Side-chain requirements of an antibody Fv directed at initiation factor IF-1

A protein surface that mixes exposed hydrophobic side chains with charged ones poses a chemical problem: a binder must cover the former without stripping water from the latter and leaving them unpaired. The site considered here, on bacterial translation initiation factor IF-1, was of this kind, with aromatic, aliphatic and acidic residues spread over strands and loops. All structures were generated by modelling, and the effects on binding were predicted from those interfaces rather than measured.

Target sequence: MSKKDVIRARGEVTEVLPDSMYRVKLDNDHDALCVASGRMRKNFIRVVVGDRVVVEFSPYDLTRGRIVYRET

Starting Fv: VH: QVQLQQSGPRLVRPSQTLSLTCAISGDSDSDTINWDSWIRQSPSRGLEWLGRTIVRGRRRDDYAVSVKSRITVNPDTSRNQFTLQLNSVTPEDTALYYCARISISIAFFIHAFQYWGQGTLVTVSS VL: QSALTQPASVSGSPGQSITISCTGTSSNIGGNNYVSWYQQHPDKAPKVLLYEVSKRPSGVSSRFSGSKSGNTASLTISGLQAEDQADYHCSSYDSSGLDVFGGGTKLTVL

Here is the predicted structure of the unmutated complex.
């Protein structure tokens, strides 16, 4: 999927779930179910409650977002 | 500002194809992703989502299982329209048909049918 | 028949509160927060009342509120008014990426 084909948003992690799943409150007030990206897992980037993250959604499938970046 | 205007026949004979058009007016910027659906309503079934098309770079179509074998939703981006084609209709397909749009943007992530056409009552009868 | 189950009708008197339920499964209502509610007056298209379980678009009265527990979402209308007499529909987004509706509820204001 090209970068033009994604919805990119920022938010704060509100809950850590099993199997690398997370709940994220986006800055647009959307409560999203998210998964850590493969790149983040490969680079051992841990995500915890309170972290600021960048999330991508497929324009075709809103069932989950993908955390692609943890901000500091 | 976004408005959906429907057109198409109101009477279709059994075994024929029902075709409806939804014309879209009003501005939609390049940061907005539109999910364009057909939904029908009858007293016995209430609102029934039939399917949608999404055109963003590539095209994706999704259809309700109950009609998947007979339905096509076609975008026509050059005319800012999308169509419903429902094949092999029976009297059970008699309903009030709506087109509807979900619009998603970075600023507002709203999964709801915010825009609706006026509705077209289609009767399937001999 | 409908993927989501709503009562066929509910009634209430002006000033009262009423609640309309919408029951699905873990693959739709229970699986995500993409639940929306629509009000439909006679001969009109549906109009969105709530999205994402409980969020109100601009222009929708705070008398309309929503919640969800398990596989059941609820719409509550407080301070009933005559103009609230309408049909109410719930909708969800399922785990297969499909939209589904409830059967609808006719609200009568007595």

Binder residues carry the prefix HC (heavy chain) or LC (light chain), and unprefixed residues belong to the target. Numbering runs sequentially along each chain, not by an antibody scheme. Each variant was made from, and compared with, the parent sequence, meaning the best design up to that point.

(1) HC I54M lowered computed binding and was not retained. In the parent sequence, this CDR-H2 isoleucine lay against target Y60. The variant could not be placed reliably on the target, so its contacts were unknown. A compact, β-branched side chain may have supported the tyrosine ring better than the longer, more flexible methionine.

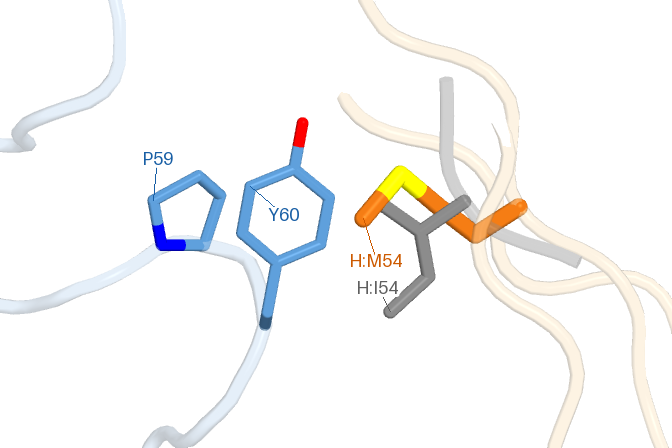
HC I54M beside target P59 and Y60, with the old side chain in gray, the new one in orange and target residues in blue. Dashes in these pictures mark polar contacts in a single prediction; only those that persist from model to model count as bonds in the text.

(2) With HC R56K, computed binding stayed about level, and the parent sequence stood. The CDR-H2 arginine had hydrogen-bonded to the backbone of target K4 and rested against P59. Lysine gave up both contacts but kept the main-chain hydrogen bond to Y60, suggesting that the two lost interactions contributed little in this background.

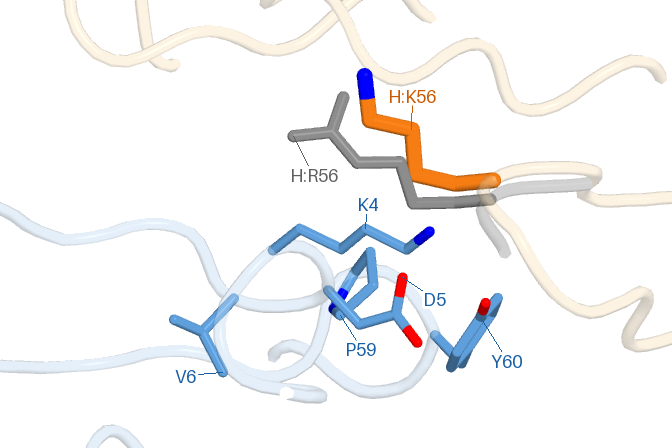
HC R56K with target K4, D5, V6, P59 and Y60.

(3) The CDR-H3 pair HC I102L/I106S raised computed binding, and both mutations entered the parent sequence. HC 102 had no persistent target contact as either residue, while HC 106 hydrogen-bonded through its backbone to target N28 before and after. Elsewhere, LC Y34 gained packing against T63, whereas HC W35 lost its packing against P59 and LC E52 its packing against H30. Serine may have suited a position where a hydrophobic side chain found no partner, but the contacts did not clearly explain the gain, and neither mutation was tested alone.

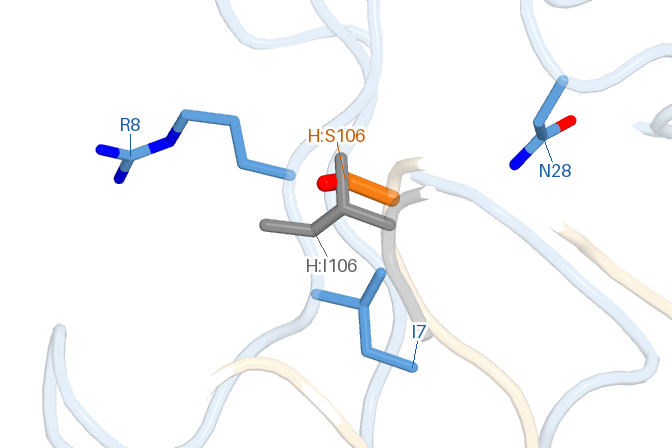
HC I106S with target I7, R8 and N28.

(4) For HC R60I/LC K55H, computed binding went down, and the pair was discarded. Isoleucine at HC 60, in CDR-H2, still lay against target Y60. The CDR-L2 lysine, although close to the like-charged target K25, had formed a salt bridge with D31 and a hydrogen bond to the D29 backbone; the shorter, largely neutral histidine only grazed D29. Several heavy-chain contacts also rearranged. Loss of the charge pair was a plausible cause, though the two mutations could not be separated.

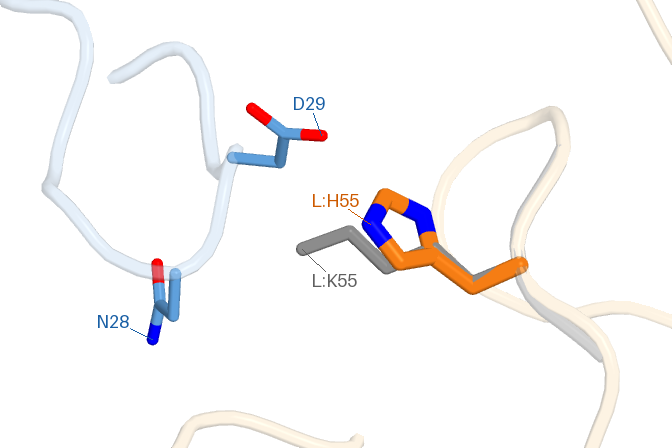
LC K55H with target N28 and D29, the old binder superimposed on the new pose.

(5) LC Y34Q/E52Y sent computed binding sharply down and was not kept. The CDR-L1 tyrosine had covered target H30, L62 and T63, with hydrogen bonds to H30 and the L62 backbone. The CDR-L2 glutamate had bonded to H30 and the backbone of D31, despite lying near that aspartate's negative charge. No dependable pose emerged for the variant. Removing one ring and inserting another nearby may have spoiled the fit around H30.

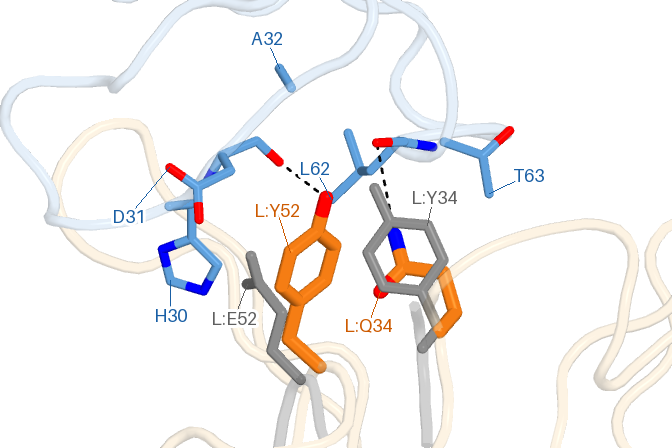
LC Y34Q/E52Y with target H30, D31, A32, L62 and T63.

(6) HC A107Y made no appreciable difference to computed binding, so alanine remained. Both side chains at this CDR-H3 position merely brushed target N28, while the neighbouring HC S106 exchanged its hydrogen bond to N28 for one to the R8 backbone. The added ring apparently found little surface to bury.

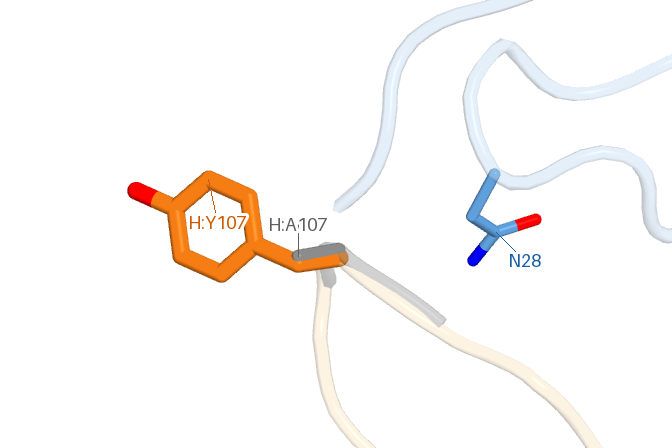
HC A107Y beside target N28.

(7) After HC G57S, computed binding went up, and the mutation was carried forward. Glycine at this CDR-H2 position had made only marginal contact with target D5 and Y60. Serine sat against D5 and hydrogen-bonded to it through both backbone and side chain. The adjacent HC R56 lost its hydrogen bonds to K4 and Y60, but gained a salt bridge with D5 and packing against Y60. The improvement probably reflected this closer engagement of D5 by the loop as a whole.

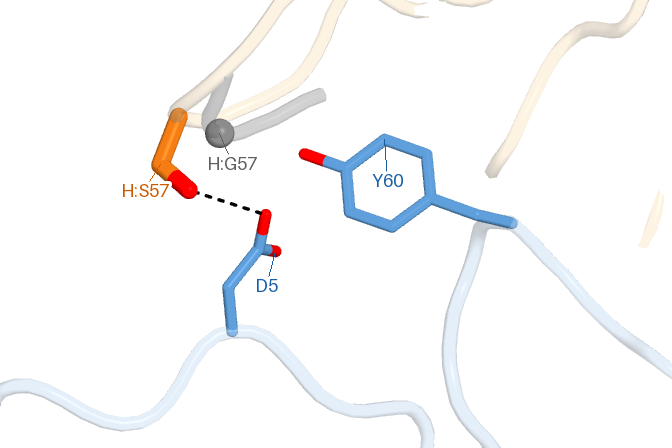
HC G57S with target D5 and Y60.

(8) HC F109I/H111D produced a large fall in computed binding and was set aside. In CDR-H3, the phenylalanine had spanned target H30, F57 and L62, while the histidine lightly touched L62. Modelling gave no trustworthy arrangement for the variant. Reduced hydrophobic coverage, the cost of a carboxylate near L62, or both could have been responsible.

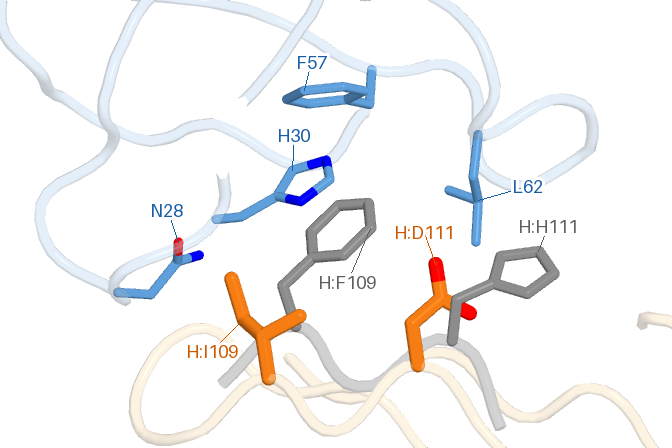
HC F109I/H111D with target N28, H30, F57 and L62, the variant superimposed on the earlier design's pose.

(9) HC H111N left computed binding essentially unchanged and was not adopted. A glancing contact with target L62 gave way to an equally slight one with H30. Histidine itself therefore seemed dispensable, which suggested that the preceding loss arose from the new charge or the missing phenylalanine.

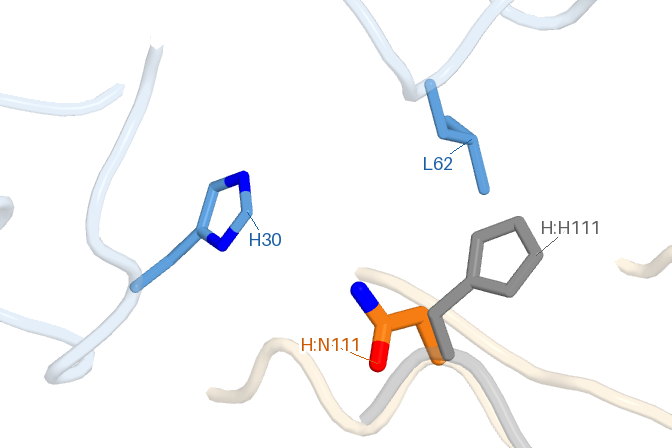
HC H111N with target H30 and L62.

(10) With HC S57N, computed binding held roughly steady, and serine stayed in the parent sequence. Asparagine remained against target D5 but lost both hydrogen bonds to it, forming a main-chain bond to Y60 instead. Serine's particular bonds thus appeared replaceable, and a small polar residue in contact with D5 may have been sufficient.

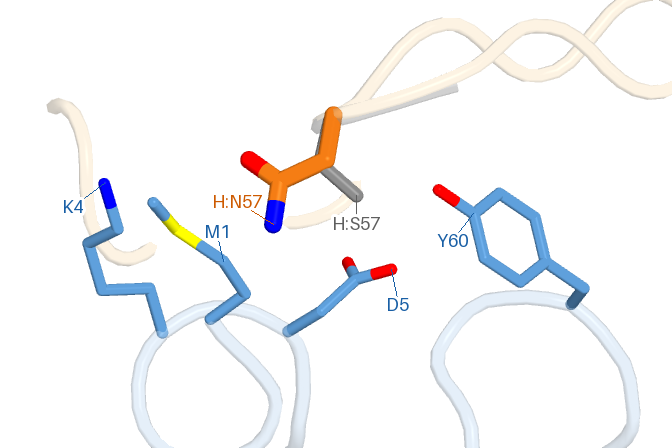
HC S57N with target M1, K4, D5 and Y60.

(11) LC Y34F moved computed binding up and joined the parent sequence. Phenylalanine preserved the ring's contacts with target H30, L62 and T63, while the hydrogen bonds to H30 and the L62 backbone disappeared with the hydroxyl. A polar group must shed water to enter an interface, and these bonds may not have repaid that cost. The ring was apparently the useful part of the side chain.

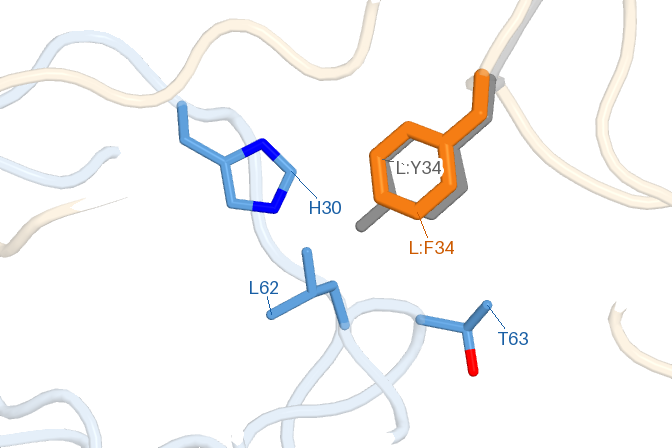
LC Y34F with target H30, L62 and T63.

(12) On introduction of HC F109R, computed binding dropped steeply, so phenylalanine was retained. Its packing against target H30, F57 and L62 was replaced by a faint contact with N28, and the pose shifted. New interactions, including a salt bridge between HC R60 and target D61, came with losses such as the bond from HC S106 to N28. As a single mutation, this variant tied the effect to HC 109, where a charged side chain was probably ill suited to the largely nonpolar patch.

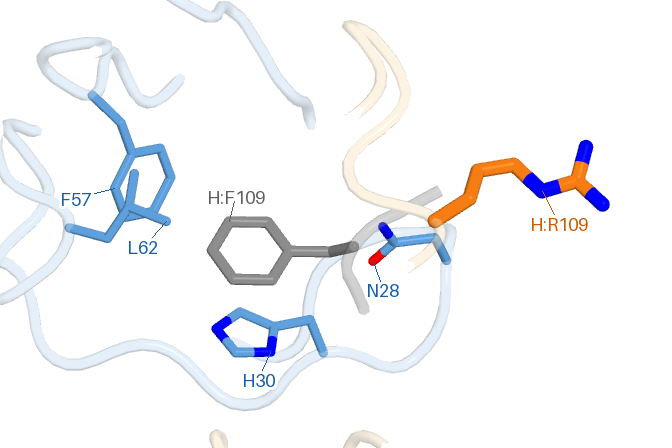
HC F109R with target N28, H30, F57 and L62.

(13) HC S57R/F109I brought computed binding down, leaving the parent sequence in place. Arginine kept the packing and main-chain bond to target D5, lost the side-chain bond, and reached the K3 backbone. Isoleucine contacted N28, H30 and F57 but not L62. HC W35 also lost contact with L62, and CDR-H2 lost some of its interactions with Y60. Poorer coverage of L62 would fit the other replacements of HC F109, although the arginine might have contributed.

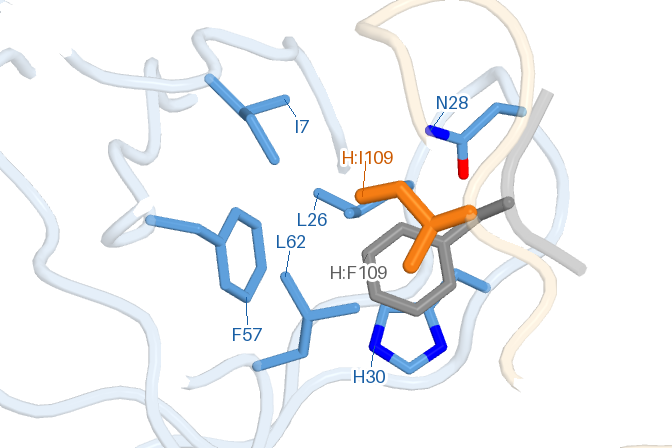
HC F109I with target I7, L26, N28, H30, F57 and L62.

(14) For HC F108S, computed binding was much the same, and the mutation was not carried forward. Phenylalanine and serine each only skimmed target N28. The contrast with neighbouring HC F109 suggested that an aromatic residue in CDR-H3 mattered only where it had target surface to cover.

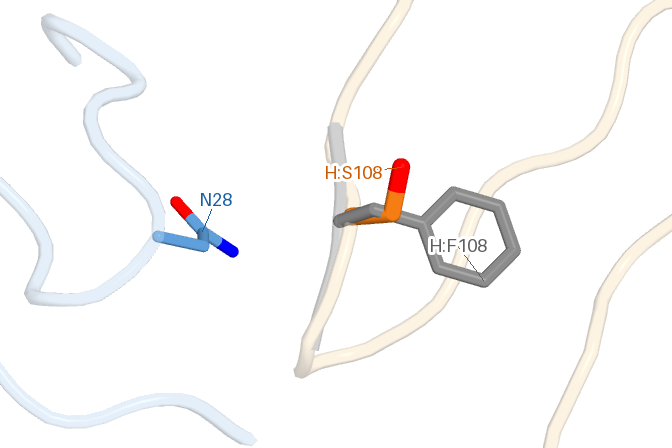
HC F108S beside target N28.

(15) HC R56L/S105R drove computed binding far down and was discarded. Leucine maintained the packing against target P59 and Y60 but could not form the salt bridge with D5. In CDR-H3, serine had lightly touched I7 and N28, whereas arginine found no stable partner. HC S57 lost its packing against D5, among other rearrangements. Loss of the positive charge at HC 56, which the tolerated lysine had preserved, was one possible cause, but the arginine at HC 105 could not be excluded.

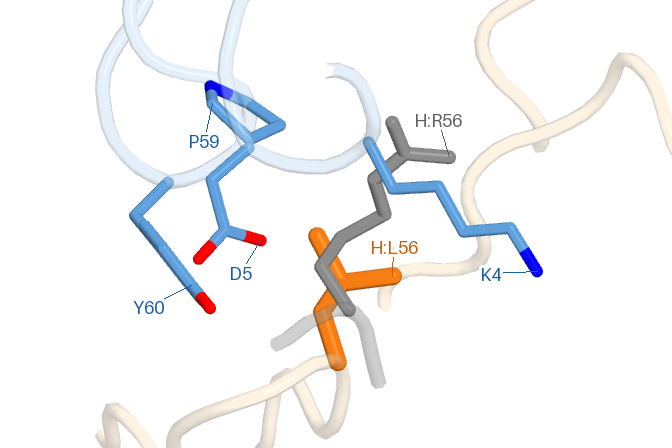
HC R56L with target K4, D5, P59 and Y60.

The best design overall was variant 11, which combined HC G57S/I102L/I106S with LC Y34F. Its computed binding was far above that of the starting Fv, and its interface was modelled with confidence.

Final Fv: VH: QVQLQQSGPRLVRPSQTLSLTCAISGDSDSDTINWDSWIRQSPSRGLEWLGRTIVRSRRRDDYAVSVKSRITVNPDTSRNQFTLQLNSVTPEDTALYYCARLSISSAFFIHAFQYWGQGTLVTVSS VL: QSALTQPASVSGSPGQSITISCTGTSSNIGGNNFVSWYQQHPDKAPKVLLYEVSKRPSGVSSRFSGSKSGNTASLTISGLQAEDQADYHCSSYDSSGLDVFGGGTKLTVL

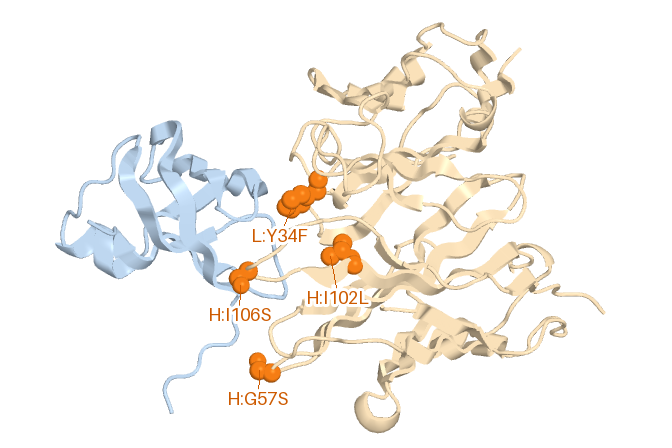
The whole final complex, with the target in pale blue, the binder in pale orange and side chains that differ from the start as orange spheres.

Taken together, the predictions favored aromatic coverage of the target surface formed by H30, F57, L62 and T63. Phenylalanine was the best residue tried at both HC 109 and LC 34, with HC W35 and HC I104 also lying against L62. A second group of contacts surrounded target Y60 and D5. Here the models preferred isoleucine to methionine at HC 54 and a small polar residue to glycine at HC 57. Positive charges at HC 56 and LC 55, facing D5 and D31 respectively, also appeared useful, although that evidence came from paired mutations, as did the support for HC L102 and HC S106.

The lightly engaged positions HC 107, HC 108 and HC 111 each accepted an uncharged replacement without predicted benefit. The changes to avoid were those that accompanied lower computed binding: removing either central ring, placing charge against the nonpolar patch, or taking away the basic partners of the target's aspartates.